Tuning a minibinder against a bacterial four-helix bundle

The target is a four-helix bundle protein from a Gemmatimonadaceae bacterium, possibly one domain of a larger protein.

Target sequence: MRYWGVHNFRKLTVWDRSRVFAQEVYVLTARVVRPEQRVVSAQLRRSALSIPANIAEGCGKASRAETVRYLEIACGSVAESEHHLQMAADLVILPSASCATLAEEASQLRKMLRALIARLPK

The starting design is a helical minibinder of 89 residues: DDELLADLLEMMDGMSVAGLAAIIDIAADELRQSGGRDDRQIRAILRMAYMRFRRKVRREIRNSPGNEEKQRRLRAALRRMEEAVEEAQ

Predicted complex (target, then binder):
């Protein structure tokens, strides 16, 4: 079973942008200081970190079917991040302008993931 | 914060070395950008991901007797990851 070598996820533009997205979520959610609001922050951080992790997992799989499965999990994590950003904005936990900016990046990540899946060999 | 770490540890336990490497890269980058201030959580994430990565790589080396090319690639990957972690700290 191959993992890491033949498929270098670090060279994927979508991986690099998902990495930056996760870092920006980390920076944005660092301003959440109220304990009762930390659940939304934790959920957003988890879903954001899950995107690049699952892209990397997919790149390490030996079959197209498994690669697609993990890229689709990454798409689900993008959708979860969009949901948590919307919730954080609606509940006035995070600034709505910042949430909207990150939600737009999430939308672009979803488009890139769909394009990547469509371009997979064979 | 303790809830986030517990969730991430559970996620990491189910990951291969590729997923763990991605988490290590992200955590290391965050530490370098932050300058080390107020980073207890991200340092814990980095350490936990690296320990899991190392354990899985070492197991795969042990499980590959006679495959010297695979062992060399795995050892090189381990060295590169160790250097990245050291540089972040």
């Amino acid at each position: 079973m191959r993992y890491w070598g033949v498929h270098n996820f670090r060279k994927l533009t979508v991986w690099d942008r998902s990495r930056v997205f996760a870092q920006e979520v980390y920076v944005l959610t660092a301003r959440v200081v109220r304990p009762e609001q930390r659940v939304v922050s934790a959920q957003l951080r988890r879903s954001a970190l899950s995107i690049p992790a699952n892209i990397a997992e997919g790149c390490g799989k030996a079959s197209r079917a498994e690669t697609v499965r993990y890229l689709e999990i990454a798409c689900g994590s993008v959708a979860e991040s969009e949901h948590h950003l919307q919730m954080a904005a609606d509940l006035v936990i995070l600034p709505s302008a910042s949430c909207a900016t990150l939600a737009e990046e999430a939308s672009q990540l979803r488009k890139m993931l769909r394009a990547l899946i469509a371009r997979l060999p064979k | 914060d303790d809830e986030l770490l517990a969730d991430l540890l559970e996620m990491m336990d189910g990951m291969s070395v590729a997923g763990l490497a991605a988490i290590i890269d992200i955590a290391a980058d965050e530490l370098r950008q932050s300058g080390g201030r107020d980073d207890r959580q991200i340092r814990a994430i980095l350490r936990m991901a690296y320990m899991r990565f190392r354990r899985k790589v070492r197991r795969e080396i042990r499980n590959s007797p006679g495959n010297e090319e695979k062992q060399r690639r795995l050892r090189a990957a381990l060295r590169r990851m160790e250097e990245a972690v050291e540089e972040a700290q």

The site is a helical surface of the target, where hydrophobic residues such as Phe9, Trp15 and Leu49 lie among charged ones, including Arg10, Arg19, Arg46 and Glu57. All structures here are computer models, and every binding effect is predicted from them rather than measured. Each variant is built on the best design so far and compared with it.

1. Binder Ala22 sits against target Phe9 and Trp15, and binder Gln41 hydrogen-bonds to target Arg45. What happens with isoleucine in place of Ala22 and tryptophan in place of Gln41? Result: The variant is expected to be a weaker binder, and its placement is uncertain. Crowding at position 22 or loss of the hydrogen bond could be responsible.

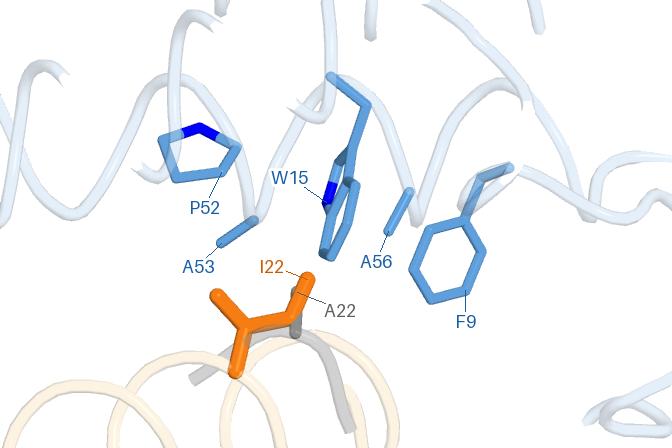
Isoleucine in place of Ala22 near target Phe9 and Trp15, with the old side chain gray, the new one orange and target residues blue. Here and below, any dashes link polar atoms that lie close in one sampled model; a bond that most other predictions lack is treated as absent in the text.

2. In the binder's first helix, Leu4 touches target Ala42 and Arg46. Does isoleucine in place of Leu4 matter? Result: The prediction is essentially unchanged, so leucine stays. Isoleucine touches only Ala42, suggesting that the Arg46 contact adds little here.

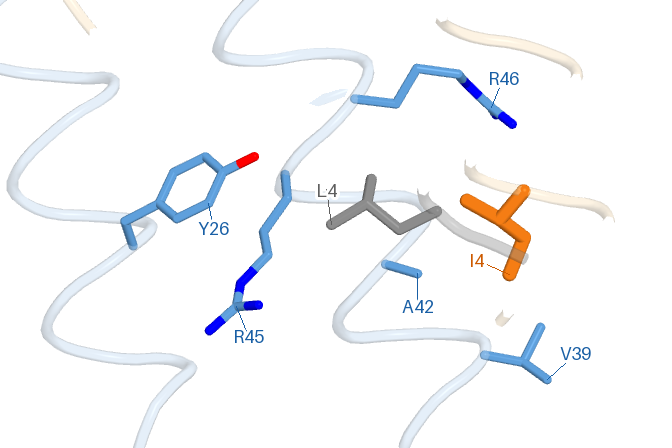
Isoleucine in place of Leu4, with target Ala42 and Arg46.

3. In the binder's second helix, Ala18 rests on target Ala56 and Asp29 forms a salt bridge with target Arg19. How does proline in place of Ala18 fare, together with glutamate in place of Asp29? Result: The pair comes out ahead in the prediction and is kept. Pro18 still meets Ala56, Glu29 trades the salt bridge for contact with target Gln23, and the backbone of binder Gly19 gains a hydrogen bond to target Glu57. Proline suits the start of a helix and may steady this one, though either mutation could be responsible.

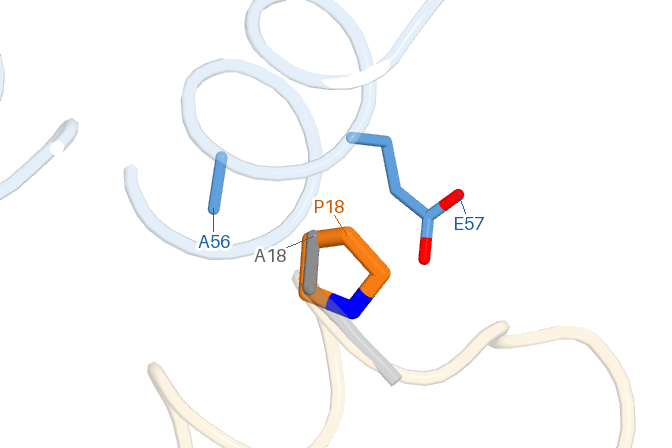
Proline in place of Ala18, with target Ala56 and Glu57.

4. Binder Asp1 forms a salt bridge with target Arg38, while binder Ala21 grazes target Phe9 and Arg10. What follows from tryptophan in place of Asp1 and glutamine in place of Ala21? Result: These mutations are predicted to destabilize the complex. Trp1 finds no lasting partner and Gln21 still only grazes the same residues, so the salt bridge seems to be lost without compensation.

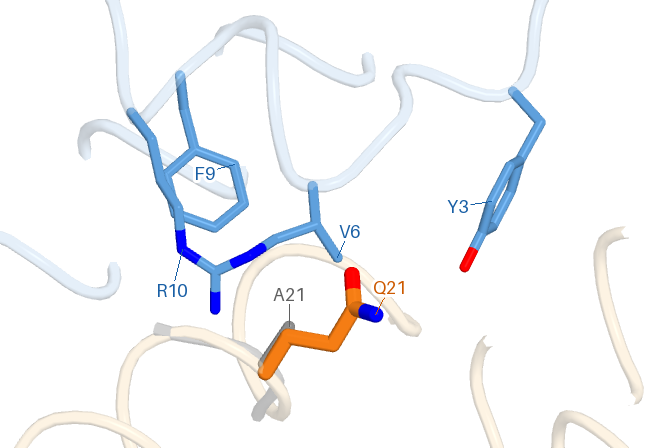
Glutamine in place of Ala21, with target Phe9 and Arg10.

5. In the binder's first helix, Glu3 has no lasting target contact and Asp7 brushes target Arg46. What about aspartate in place of Glu3 and tyrosine in place of Asp7? Result: The variant comes out far behind in the prediction, with no reliable binding arrangement. Removing negative charge near Arg46 may hurt, but such light contacts hardly explain so large a drop.

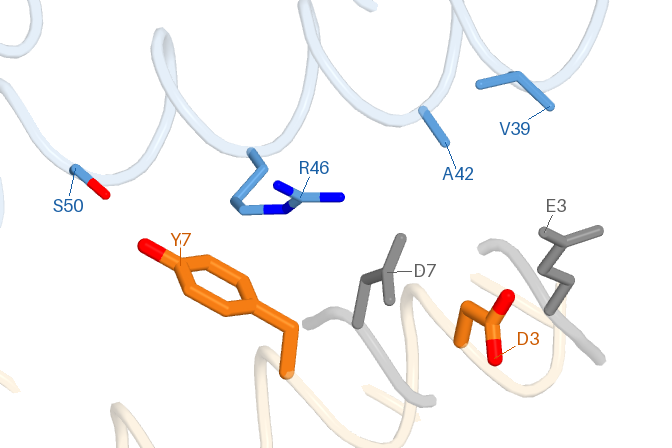
Aspartate in place of Glu3 and tyrosine in place of Asp7, with target Ala42 and Arg46.

6. Binder Asp25 forms a salt bridge with target Arg10. What does arginine in place of Asp25 do? Result: This is expected to be a much weaker binder, and the model cannot place it confidently. A positive charge facing Arg10 probably turns attraction into repulsion.

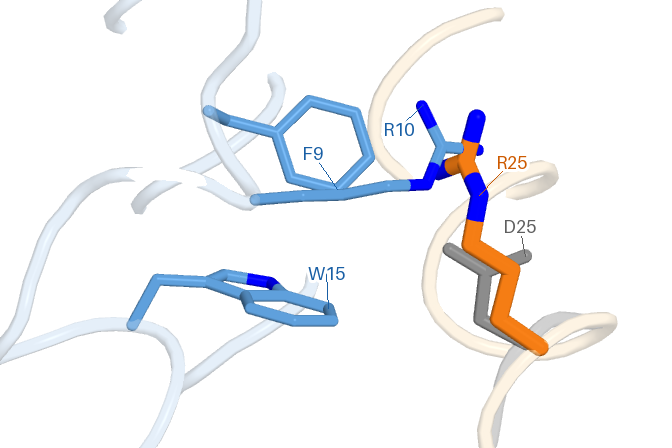
Arginine in place of Asp25, overlaid on the earlier design's pose, with target Phe9, Arg10 and Trp15.

7. Met15, in a binder loop, lies on target Ala53, and binder Ala22 meets target Phe9 and Trp15. How do asparagine in place of Met15 and phenylalanine in place of Ala22 fare? Result: Together they are predicted to destabilize the complex severely, leaving its geometry uncertain. As in variant 1, bulk at position 22 is a suspect, but so is losing methionine's hydrophobic contact.

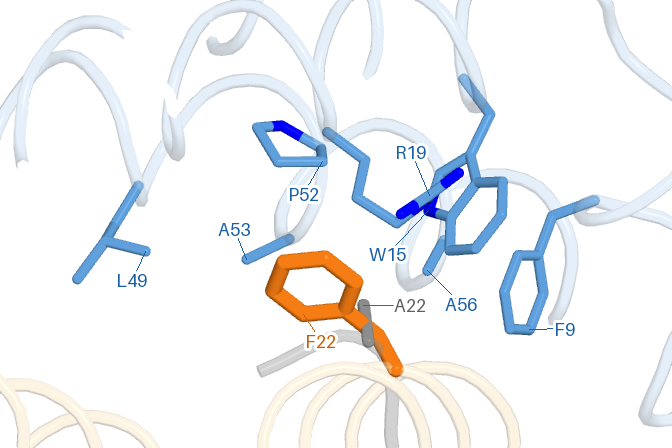
Phenylalanine in place of Ala22, with target Phe9, Trp15 and Pro52.

8. The backbone of binder Gly19 hydrogen-bonds to target Glu57. What is the effect of alanine in place of Gly19? Result: The variant comes out behind in the prediction, without a dependable docking position. Even a methyl group may keep the backbone from approaching closely enough.

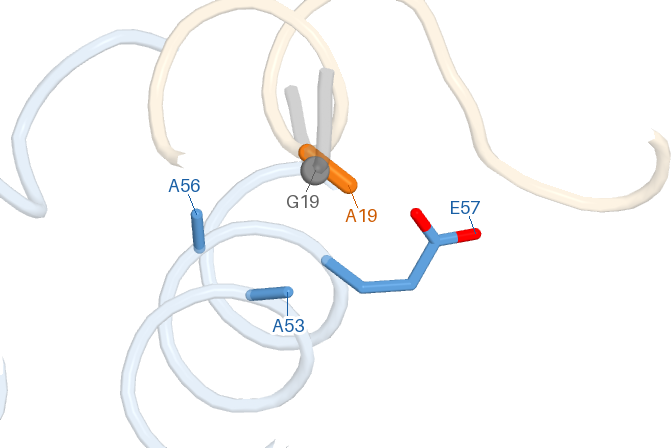
Alanine in place of Gly19, with target Ala53, Ala56 and Glu57.

9. Binder Gly19 still bonds to target Glu57, while Arg37, in a binder loop, has no steady partner on the target. What happens with isoleucine in place of Gly19 and lysine in place of Arg37? Result: A far weaker binder is expected, with no trustworthy placement. The lysine swap is conservative, so crowding by isoleucine is the likelier cause.

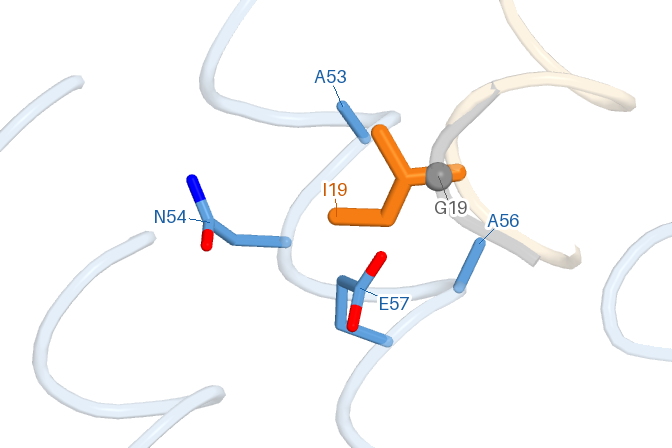
Isoleucine in place of Gly19, overlaid on the earlier design's pose, with target Ala53, Ala56 and Glu57.

10. Glu30, in the binder's second helix, lightly touches target Gln23 and Val27. How does threonine in place of Glu30 compare? Result: It is predicted to stabilize the complex and is carried forward. Thr30 only brushes Gln23, so new contacts do not explain the gain. This partly hydrophobic patch may prefer an uncharged neighbor.

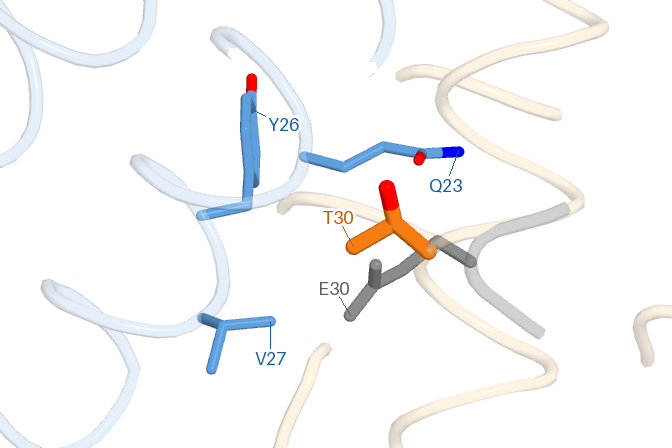
Threonine in place of Glu30, with target Gln23, Tyr26 and Val27.

11. Binder Asp1 now only grazes target Arg38, and binder Met11 lies against target Leu49 and Ser50. What comes of glutamine in place of Asp1 and serine in place of Met11? Result: The pair comes out far behind in the prediction, and its binding mode is unclear. Serine is probably too short and polar to cover Leu49, although the lost charge at position 1 may contribute.

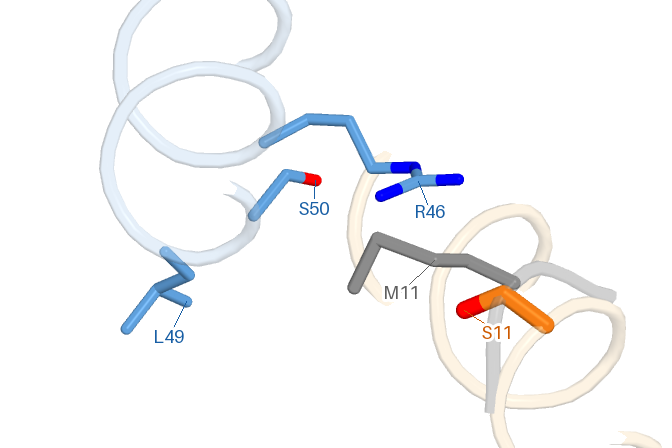
Serine in place of Met11, with target Arg46, Leu49 and Ser50.

12. Gly36, in a binder loop, makes no lasting contact with the target. What does phenylalanine in place of Gly36 do? Result: The variant is expected to be a stronger binder and becomes the best design so far. The ring settles against target Tyr26, Val27 and Ala30, probably burying hydrophobic surface that glycine leaves open.

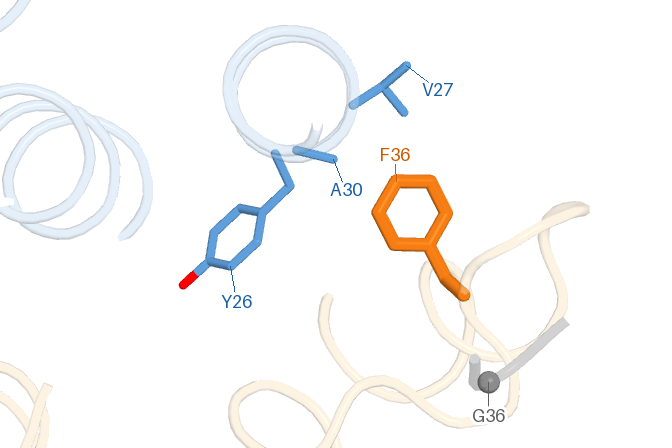
Phenylalanine in place of Gly36, with target Tyr26, Val27 and Ala30.

13. With Thr30 and Phe36 in the binder, its Gly19 still hydrogen-bonds to target Glu57. How does alanine in place of Gly19 fare in this setting? Result: It is predicted to destabilize the complex greatly. Ala19 touches target Ala53 but loses the hydrogen bond, while binder Met11 and Met15 lose contact with target Ser50 and Glu57, respectively. The methyl group appears to wedge the surfaces apart.

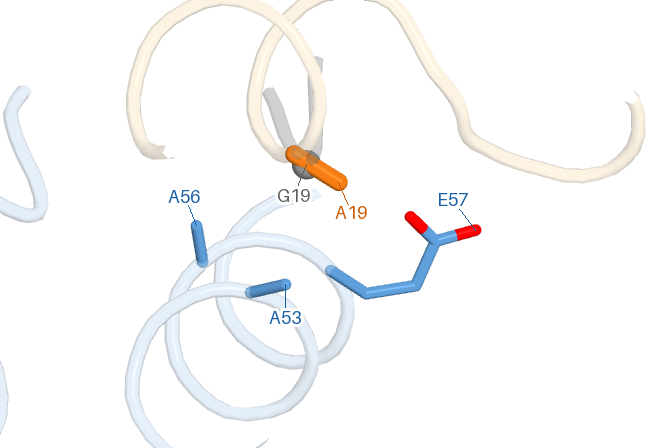
Alanine in place of Gly19 in the Phe36-bearing binder, with target Ala53, Ala56 and Glu57.

14. Binder Ala22 touches target Phe9 and Trp15, and binder Asp25 pairs with target Arg10. What about serine in place of Ala22 and isoleucine in place of Asp25? Result: The combination comes out ahead in the prediction, and both mutations stay. Ser22 keeps the aromatic contacts and hydrogen-bonds to Trp15 and the backbone of target Pro52. Ile25 lies against Phe9, Arg10 and Trp15, while binder Glu29 gains a salt bridge to target Arg19 and a hydrogen bond to target Gln23. Together these gains apparently outweigh the lost Arg10 salt bridge.

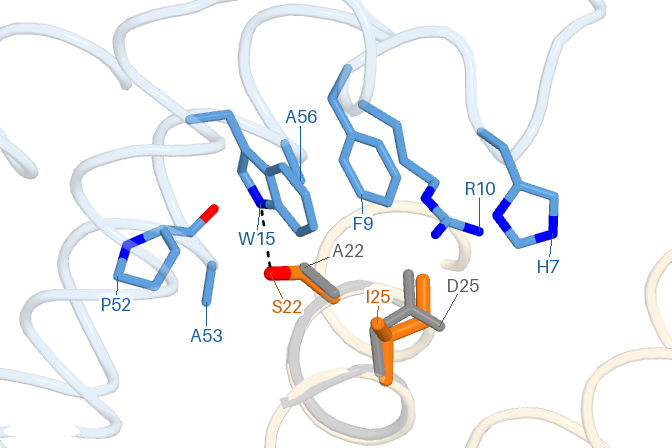
Serine in place of Ala22 and isoleucine in place of Asp25, with target Phe9, Arg10, Trp15 and Pro52.

15. Binder Ile26 nestles among target Arg19, Leu49 and Pro52, and binder Gln33 brushes target Gln23. What follows from serine in place of Ile26 and asparagine in place of Gln33? Result: This is expected to be a much weaker binder. It docks differently, with Ser26 hydrogen-bonding to target Glu24 and Asn33 grazing target Arg31. Losing isoleucine probably removes a hydrophobic anchor, though that mutation is not tested alone.

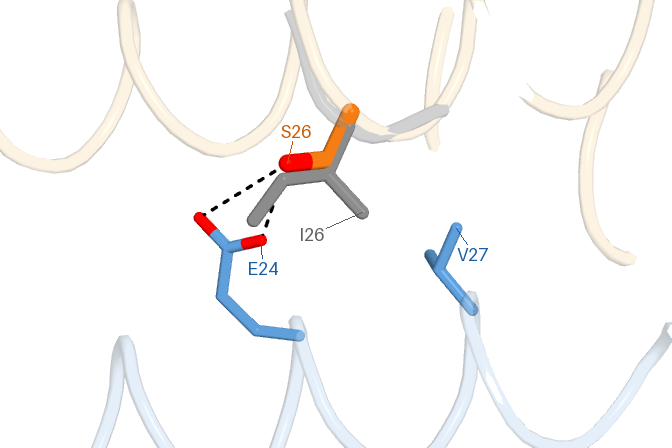
Serine in place of Ile26, with the old binder overlaid on the new pose, near target Glu24 and Val27.

16. Binder Leu8 rests on target Arg46, and binder Gly19 bonds through its backbone to target Glu57. How do valine in place of Leu8 and serine in place of Gly19 compare? Result: The variant comes out far behind in the prediction. Val8 only skims target Leu49. Ser19 hydrogen-bonds to Glu57 and the backbone of target Ala53, but binder Met15 loses contact with both, and binder Ser16 loses its backbone bond to Glu57. A side chain at position 19 again seems disruptive, and the shorter valine may add to the loss.

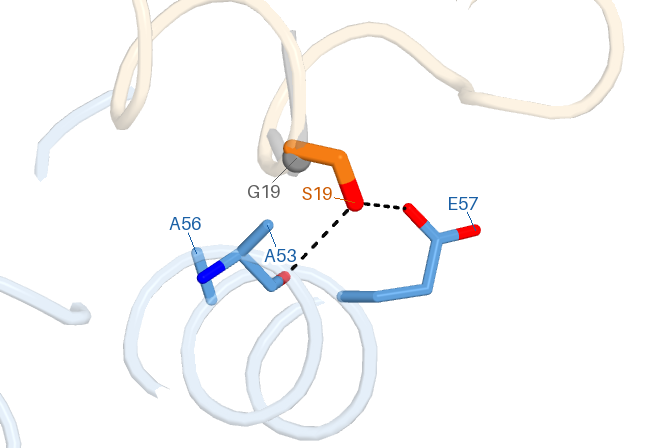
Serine in place of Gly19, with target Ala53, Ala56 and Glu57.

17. Binder Leu4 touches target Ala42, while binder Thr30 grazes target Gln23 and Tyr26. What happens with glutamate in place of Leu4 and leucine in place of Thr30? Result: The pair is predicted to stabilize the complex and is kept. Glu4 retains the Ala42 contact, Leu30 sits firmly against Gln23 and Tyr26, and binder Met11 gains contact with target Leu49. Fuller packing by leucine may help, as may negative charge near the target's arginines, although Glu4 shows no salt bridge.

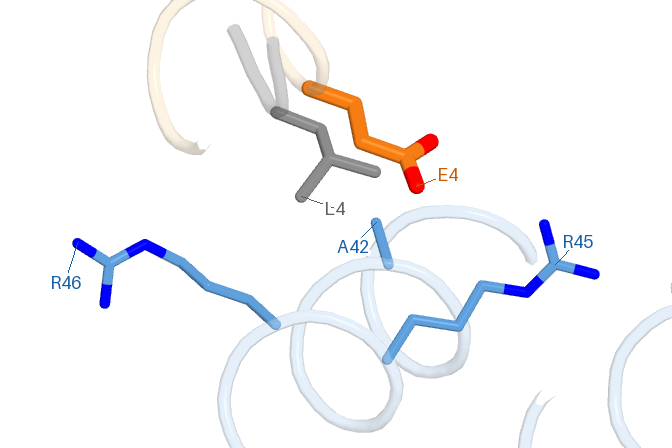
Glutamate in place of Leu4, with target Ala42, Arg45 and Arg46.

Variant 17 is the best design overall, with a confidently modelled interface, and is expected to be a far stronger binder than the start. It carries Glu4, Pro18, Ser22, Ile25, Glu29, Leu30 and Phe36.

Final sequence: DDEELADLLEMMDGMSVPGLASIIIIAAELLRQSGFRDDRQIRAILRMAYMRFRRKVRREIRNSPGNEEKQRRLRAALRRMEEAVEEAQ

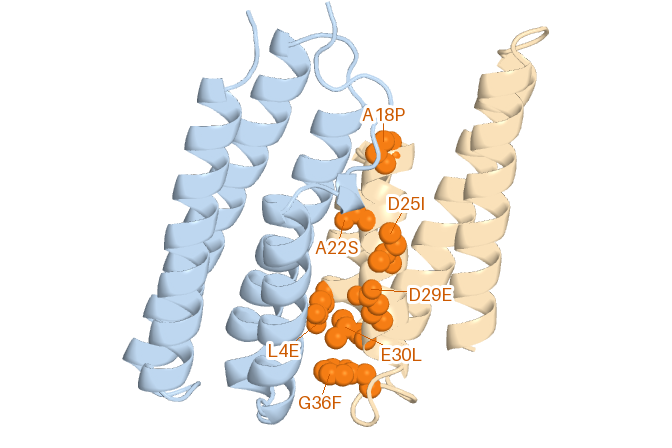
The whole final complex, with the target pale blue, the binder pale orange and side chains that differ from the start as orange spheres.

For this target, the predictions favor hydrophobic coverage around a close backbone approach. Binder Met11, Met15 and Ile26 cover the stretch from target Leu49 to Ala53, binder Ile25 meets target Phe9 and Trp15, and binder Leu30 and Phe36 gather around target Tyr26. Binder Ser16 and Gly19 hydrogen-bond to target Glu57, and glycine at 19 is preferred over every replacement tried. On the binder, the models also favor proline at 18, a small hydrogen-bonding residue at 22 and glutamate at 29 facing target Arg19, while position 4 is tolerant.

The predictions argue most directly against a side chain at binder position 19 and a positive charge at 25. Less certainly, since the evidence comes from paired mutations, they disfavor bulk at 22, tyrosine at 7 and small polar residues at 11, 15 and 26.